# Point mutations in a minibinder against a Bacteroidota haem-binding domain-containing protein

Target, a haem-binding domain-containing protein from Bacteroidota: MKKKIIYGALLLLIAIQFVRPEKNQGLADTPNDVTHHIDVPESTLKILKTSCYDCHSNHTNYPLYSEIMPFGWFLADHVKDGKKHLNFSDFSKYTKKKIDHKLEETAEEVEKHEMPLSSYLIMHSEARLNESQTQEIIEWVNRERAKLQASGL

Starting minibinder, 89 residues: GPPSPREHERRMRRELEIMAGPLLVVMQAMHAMREDAAEAQGLPPPPLFTREEAFSFFAQYFPNLFKSPEFLEIMDKAYEIYLRVMRSD

A model of the two together, with the target as the first chain:
């Protein structure tokens, strides 16, 4: 009886490999990208691409483990949720006020070490922000928010 | 607002356990198949997989994943659960 449950679970594990999530393979480098709407230094952009863009842009670099379910489902959910809250590829649709708000949230999440998510970092240790990278993001946010406020939100 | 540090920790633990599940299922199924083979031949039940045997089996098919310290944590969690479940039964 326990063997029937185990074999059933194995068959289910095999079957779920055929339930494939839609891949996020759009164009990231377009005029809608954050780099065309506010100033993003090259060093800051490198940090954003390494730590944020897989879940917060229109293009995800898919690691090999994501081809195995449920790992692929977890990544797809993170991408869907991340893009819903903040999409660095979709800045052309934001007003100055909304950009200011999204930048504020970015700095808060990074400062409190709540992003990138710990569950994401389990399989992507390279996305972890060190203290220097955290400070660079916060300082970048503060500079760009100051420019937005000076321009008359 | 953003999730609290405690909420992040709970989410991480849950996702780690879910990621360990497929590995646990494979280990249990492989052992069950070994038990069936031994019974068919009139042999005593085989011992549980050692950690080395379990890790070597998965490393054979996913060698690049075994370079990730994070994946090794998932494997260790899965093996720990495997021992607990198989010894209690």
């Amino acid at each position: 009886m326990k063997k029937k449950i185990i074999y059933g679970a194995l068959l289910l594990l095999i079957a779920i490999q055929f339930v494939r999530p839609e891949k996020n393979q759009g164009l990231a480098d377009t005029p809608n990208d954050v780099t065309h709407h506010i100033d993003v230094p090259e060093s800051t952009l490198k940090i954003l691409k390494t730590s944020c863009y897989d879940c917060h842009s229109n293009h995800t670099n898919y690691p090999l483990y994501s081809e195995i379910m449920p790992f692929g489902w977890f990544l797809a959910d993170h991408v869907k949720d991340g893009k819903k809250h903040l999409n660095f590829s979709d800045f052309s649709k934001y007003t100055k006020k909304k950009i200011d708000h999204k930048l504020e949230e970015t700095a808060e999440e990074v400062e409190k070490h709540e992003m990138p998510l710990s569950s994401y970092l389990i399989m992507h240790s390279e996305a972890r922000l060190n203290e220097s990278q955290t400070q660079e993001i916060i300082e970048w946010v503060n500079r760009e928010r100051a420019k937005l406020q000076a321009s008359g939100l | 607002g953003p999730p609290s540090p405690r909420e992040h920790e709970r989410r991480m633990r849950r996702e780690l356990e879910i990621m360990a599940g497929p590995l646990l299922v494979v280990m249990q199924a492989m052992h069950a198949m070994r038990e069936d083979a031994a019974e068919a031949q009139g042999l005593p039940p085989p011992p549980l997989f050692t950690r080395e045997e379990a890790f070597s089996f998965f490393a054979q098919y996913f060698p690049n994943l075994f370079k990730s310290p994070e994946f090794l944590e998932i494997m260790d969690k899965a093996y720990e659960i495997y021992l607990r479940v198989m010894r209690s039964d």

The site is mostly helical. The binder's first helix runs past target Glu114 and Leu117, over Phe71, Phe74 and Pro70, and along the target's N-terminal helix from Leu13 to Lys3. The binder's third and fourth helices lie against target Tyr65, Ile122 and Met123.

All structures and outcomes here are computed, and none is measured by experiment. Each candidate carries one binder mutation and is compared with the parent, the best design so far.

## 1. Ala32Trp

Ala32Trp seems, in the prediction, to diminish affinity. Binder Ala32, in the first helix, packs against target Tyr7. The mutant has no reliably modelled binding position, so its contacts are unknown. A bulky indole may not fit where a methyl group lets the helices approach closely.

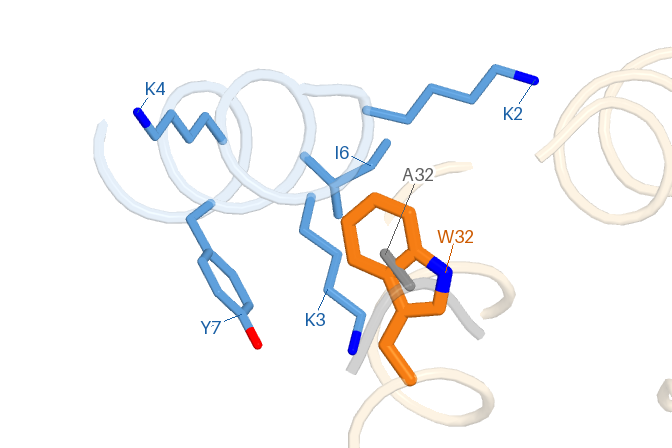
Ala32Trp near target Lys3, Ile6 and Tyr7, with the old side chain gray, the new one orange and target residues blue. Each close-up shows one of several predicted models, with close polar atoms joined by dashes; some don't hold up in repeat predictions, and the text doesn't count them.

## 2. Ser68Arg

Ser68Arg appears to compromise predicted binding. Binder Ser68 sits in a loop and only grazes target Ile122. The arginine complex is too uncertain to interpret, though a long, charged side chain is plausibly a poor neighbor for this nonpolar residue.

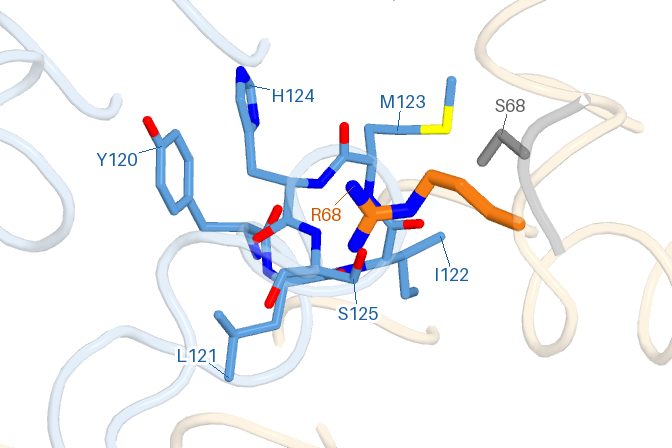
Ser68Arg, overlaid on the parent's pose, near target Leu121, Ile122 and Met123.

## 3. Leu65Arg

Leu65Arg is a predicted loss for binding. From the third helix, binder Leu65 rests on target Tyr65 and Met123. No dependable arrangement emerges for the mutant. The likely cost is putting a charge, which prefers water, against a hydrophobic patch.

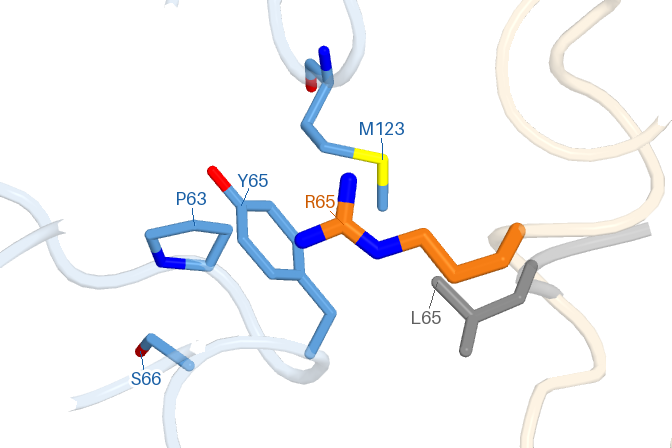
Leu65Arg, overlaid on the parent's pose, near target Tyr65 and Met123.

## 4. Leu65Phe

Carrying Leu65Phe, the binder is expected to bind like the parent. Phenylalanine keeps a hydrophobic side chain at the position facing target Tyr65 and Met123, but its placement is uncertain and no new contacts can be assigned. Together with the arginine result, this tentatively suggests that nonpolar character matters more here than exact shape. Leucine stays.

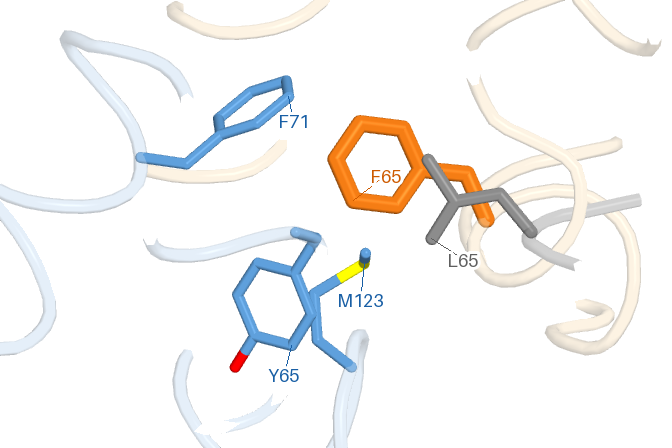
Leu65Phe, overlaid on the parent's pose, near target Tyr65, Phe71 and Met123.

## 5. Glu15Arg

With Glu15Arg, the binder likely ranks below the parent in predicted binding. Binder Glu15, in the first helix, hydrogen-bonds to target Ser119. Arginine reverses the charge and replaces a hydrogen-bond acceptor with a donor. Either could matter, but the mutant complex is not modelled firmly enough to tell.

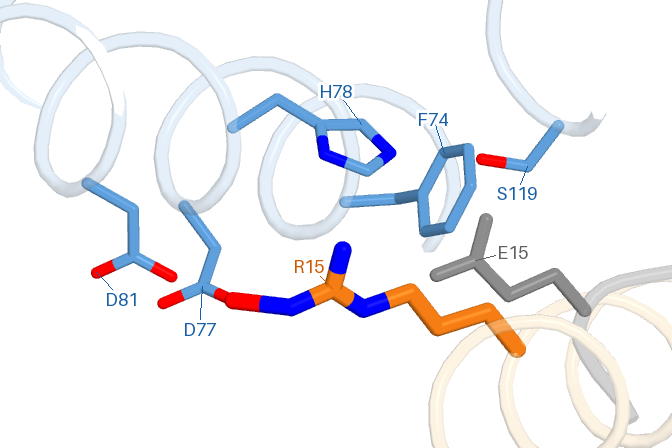
Glu15Arg near target Phe74, Asp77, His78, Asp81 and Ser119.

## 6. Glu70Lys

Under Glu70Lys, the interface is predicted to weaken. Binder Glu70, in the fourth helix, leans on target Ile122, and the lysine version yields no trustworthy pose. Both side chains have a nonpolar stem, so the old packing alone does not explain the loss. The charge reversal may be responsible.

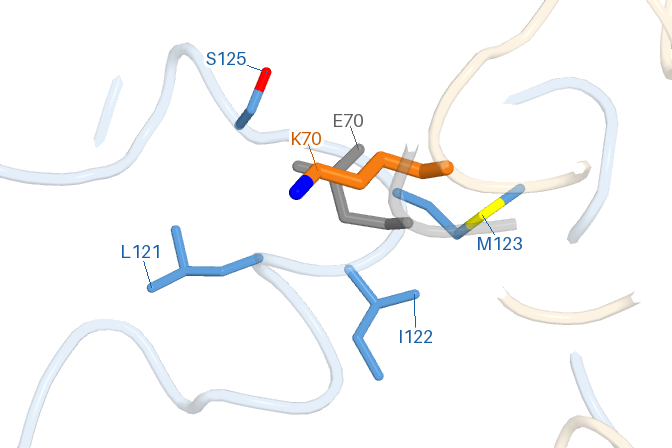
Glu70Lys near target Leu121, Ile122, Met123 and Ser125.

## 7. Pro2His

Pro2His seems to leave computed affinity intact. In the binder's N-terminal loop, Pro2 touches target Glu109, whereas histidine touches target Glu105 instead. Exchanging one peripheral contact for another apparently matters little, and the parent keeps proline.

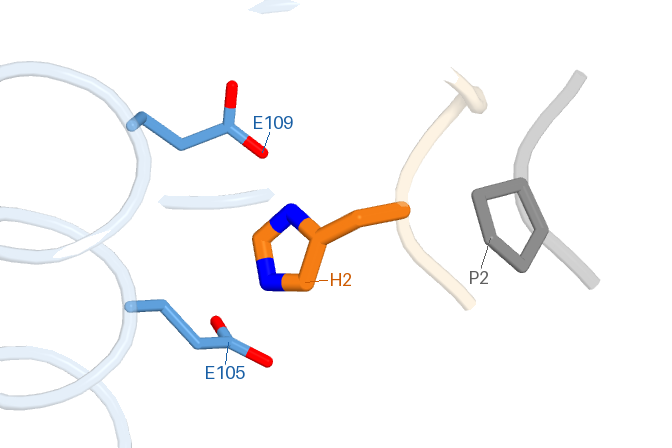
Pro2His near target Glu105 and Glu109, with the parent overlaid on the new pose.

## 8. Glu15Gln

Glu15Gln appears to compromise binding in the model. Whether the hydrogen bond from binder position 15 to target Ser119 survives is unknown, because the mutant's docking is unreliable. Glutamine is nearly the same size as glutamate but uncharged. With arginine also unfavorable, the carboxylate itself seems to be what counts.

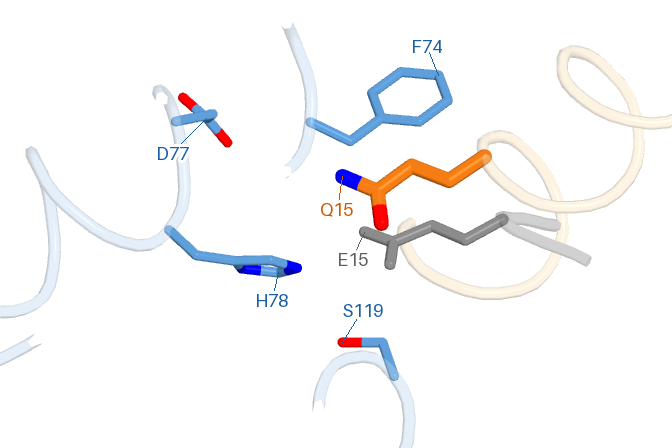
Glu15Gln near target Phe74, Asp77, His78 and Ser119.

## 9. Phe71Leu

Phe71Leu is computed to be binding-neutral. Binder Phe71, in the fourth helix, only brushes target Ile122, while leucine packs against both Ile122 and Met123. The chemistry suits this hydrophobic patch, yet the added contact brings no clear benefit, and the mutation is not carried forward.

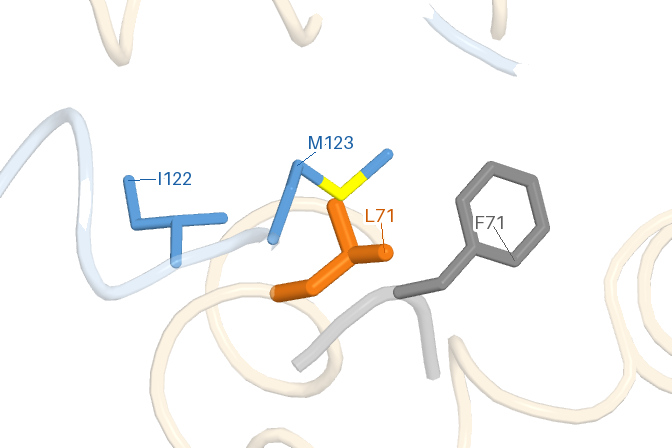
Phe71Leu beside target Ile122 and Met123.

## 10. Gln28Leu

Carrying Gln28Leu, the binder is predicted to bind far better than the parent. Position 28, in the first helix, packs on target Ile6 both before and after. Leucine offers that isoleucine a hydrocarbon surface in place of a polar amide, which probably makes the contact more favorable to bury.

The interface also shifts elsewhere. Binder Arg11 now meets target His78, binder Met12 meets target Ser119, and binder Ile18 meets target Pro70. Binder Glu15 gives up its hydrogen bond to target Ser119, while binder Phe62 and Glu70 leave target Ile68 and Ile122, respectively. The gain may therefore reflect a reseating of the binder as well as local chemistry. This candidate becomes the parent.

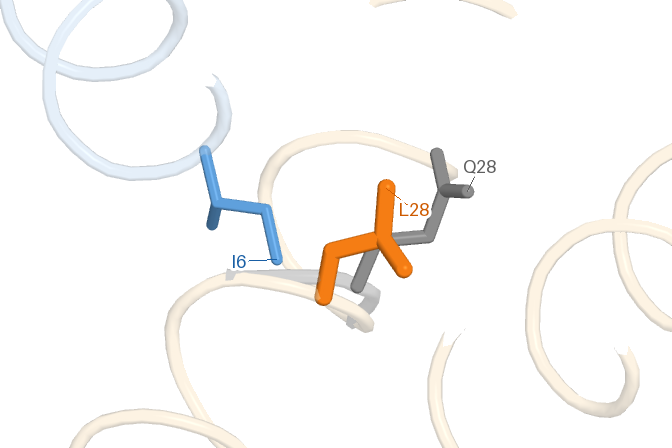
Gln28Leu beside target Ile6.

## 11. Phe49Met

With Phe49Met, the binder likely falls below the parent in modelled binding. Neither side chain at this loop position makes a lasting contact with the target. Elsewhere, binder Met19 and Phe71 gain target Met123, and binder Glu70 regains target Ile122. Binder Arg11 loses target His78, binder Met12 loses target Ile122, and the backbone hydrogen bond between binder Ala32 and target Tyr7 disappears. The effect looks indirect, perhaps because the aromatic ring supports the binder's own fold.

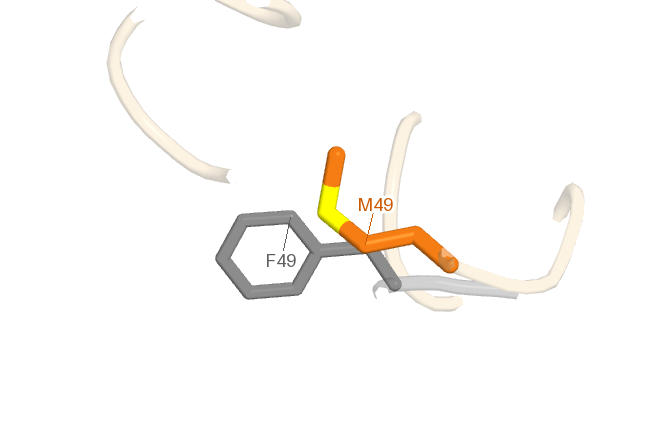
Phe49Met, with no target residue close enough to be drawn.

## 12. Ala29Ser

Under Ala29Ser, the interface is expected to become neither stronger nor weaker. Both residues pack against target Leu10 from the first helix. Serine is apparently small enough to fit, but its hydroxyl has little to offer a leucine. Alanine is retained.

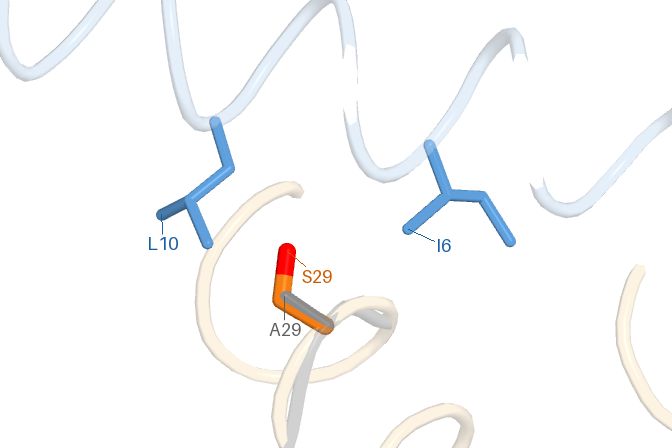
Ala29Ser near target Ile6 and Leu10.

## 13. Glu15Tyr

Glu15Tyr seems to diminish predicted affinity. In the current parent, binder Glu15 packs on target Phe74 and hydrogen-bonds to target His78. Tyrosine does neither and lies against target Ser119, while binder Arg11 also loses its contact with His78. Arginine, glutamine and tyrosine all remove the carboxylate and all fare worse, which suggests that this polar pocket prefers an acidic hydrogen-bond acceptor.

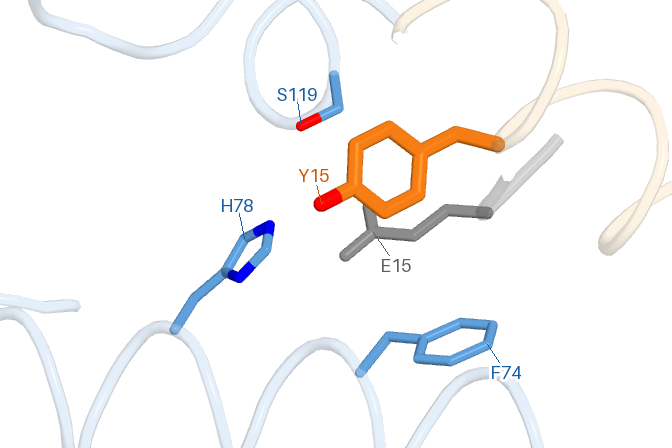
Glu15Tyr near target Phe74, His78 and Ser119.

## 14. Pro22Ser

Pro22Ser appears to boost computed binding. Binder Pro22, in the middle of the first helix, packs on target Leu13 and Pro70, whereas serine makes only glancing contact with them. Binder Phe62 recovers its packing on target Ile68, and a backbone hydrogen bond between binder Ser88 and target Lys2 is lost.

The reduced local contact does not explain the gain. Proline lacks the backbone NH needed for regular helical hydrogen bonding, so replacing it may let the helix settle better along the target. The mutation joins Gln28Leu in the parent.

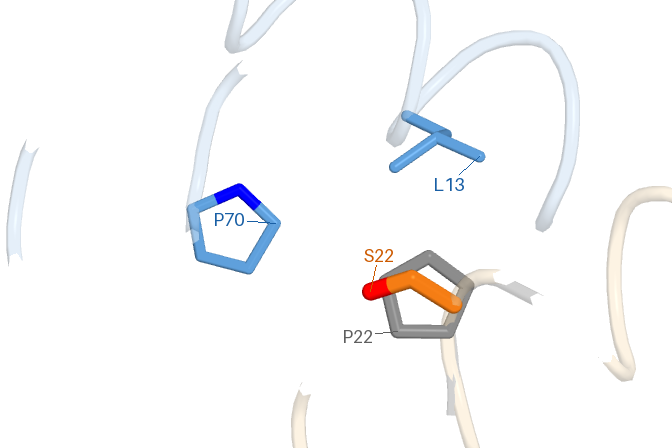
Pro22Ser beside target Leu13 and Pro70.

## 15. His8Arg

His8Arg is a predicted gain for binding. Near the start of the first helix, binder His8 packs on target Leu117. Arginine keeps that packing and adds salt bridges to target Glu109 and Glu114. Its length and positive charge probably explain the improvement, since the stem can lie on the leucine while the guanidinium reaches the acidic patch. The mutation is carried forward.

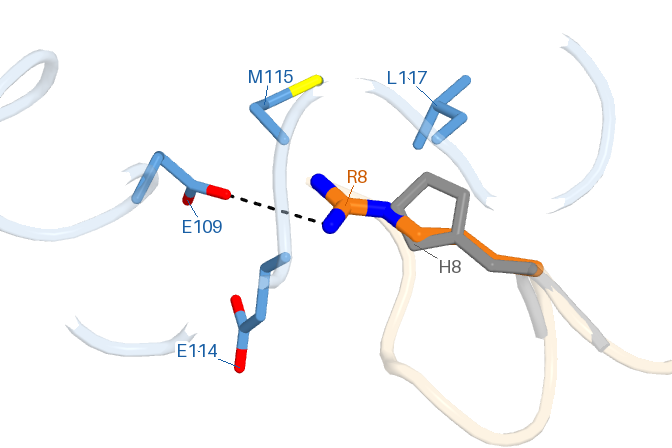
His8Arg near target Glu109, Glu114, Met115 and Leu117.

## 16. His31Gln

Carrying His31Gln, the binder is modelled to bind like the parent. Neither residue at this first-helix position consistently reaches the target. A backbone hydrogen bond appears between binder Met86 and target Lys2, without evident benefit. The parent keeps histidine.

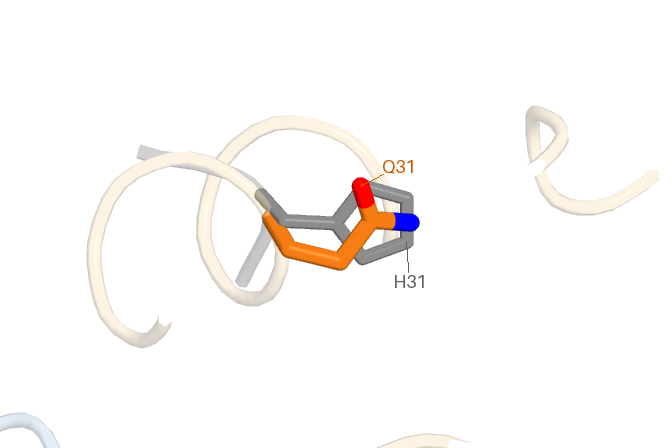
His31Gln, with no target residue near enough to be shown.

## 17. Glu17Ala

With Glu17Ala, the binder likely ranks alongside the parent in predicted affinity. Position 17 is also in the first helix, and neither glutamate nor alanine engages the target steadily. Removing a charge that has no partner across the interface appears to matter little, and the mutation is not adopted.

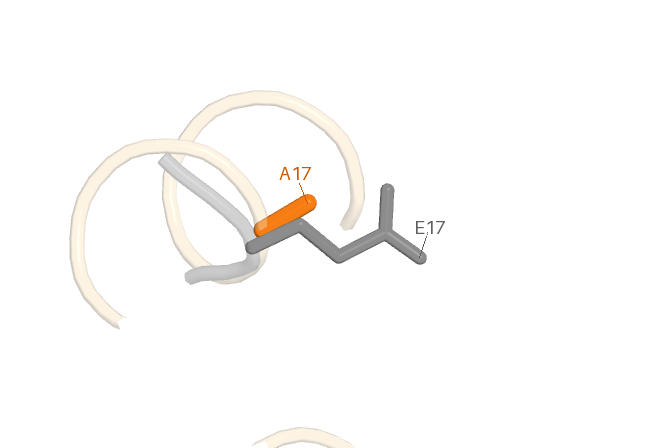
Glu17Ala, with no target residue within drawing range.

## The best design

The best design is candidate 15, which combines Gln28Leu, Pro22Ser and His8Arg. It is predicted to bind far better than the starting design, and its interface is modelled with confidence.

Final sequence: GPPSPRERERRMRRELEIMAGSLLVVMLAMHAMREDAAEAQGLPPPPLFTREEAFSFFAQYFPNLFKSPEFLEIMDKAYEIYLRVMRSD

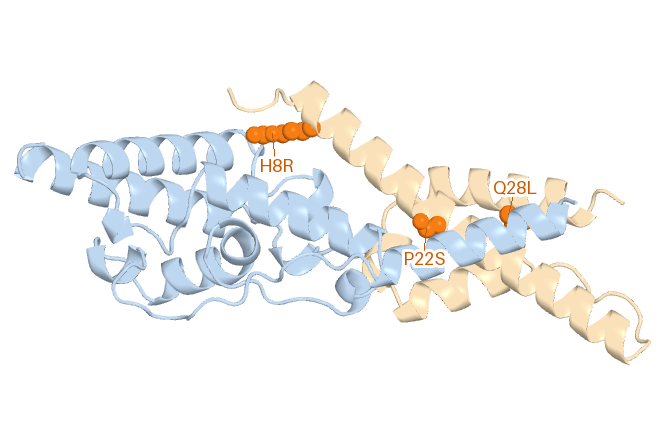
The whole final complex, with the target pale blue, the binder pale orange and the side chains of His8Arg, Pro22Ser and Gln28Leu as orange spheres.

## What this target wants from a binder

The predictions favor a long helix with a nonpolar face and well-placed charges toward its ends. Against the target's N-terminal helix, they favor leucine at binder position 28 on target Ile6, the largest single improvement. Binder Val25 covers target Ala9, Leu10 and Leu13, and small residues at binder positions 29 and 32 suit target Leu10 and Tyr7. Serine is preferred to proline at position 22, possibly for the sake of the helix.

The charges that fare best have partners. Binder Arg8 pairs with target Glu109 and Glu114, and binder Glu15 hydrogen-bonds to target His78. The final model also pairs binder Arg11 with target Asp81, and binder Glu35 and Asp36 with target Lys3, although those positions are untested.

Hydrophobic packing supplies much of the rest. Binder Ile18 and Met19 cover the patch formed by target Pro70, Phe71 and Phe74, and binder Met12 and Leu16 meet target Ile122. Binder Phe62 lies on target Tyr65, Ile68 and Phe71. Of these binder residues, none is probed by mutation. Position 65, on target Met123, favors a nonpolar side chain, either leucine or, less certainly, phenylalanine.

The predictions disfavor tryptophan at binder position 32, replacing Glu15, and positive charges at positions 65, 68 and 70 beside target Ile122 and Met123, though most of those losses come without a reliable structure. They also favor keeping binder Phe49, despite its lack of steady contact with the target.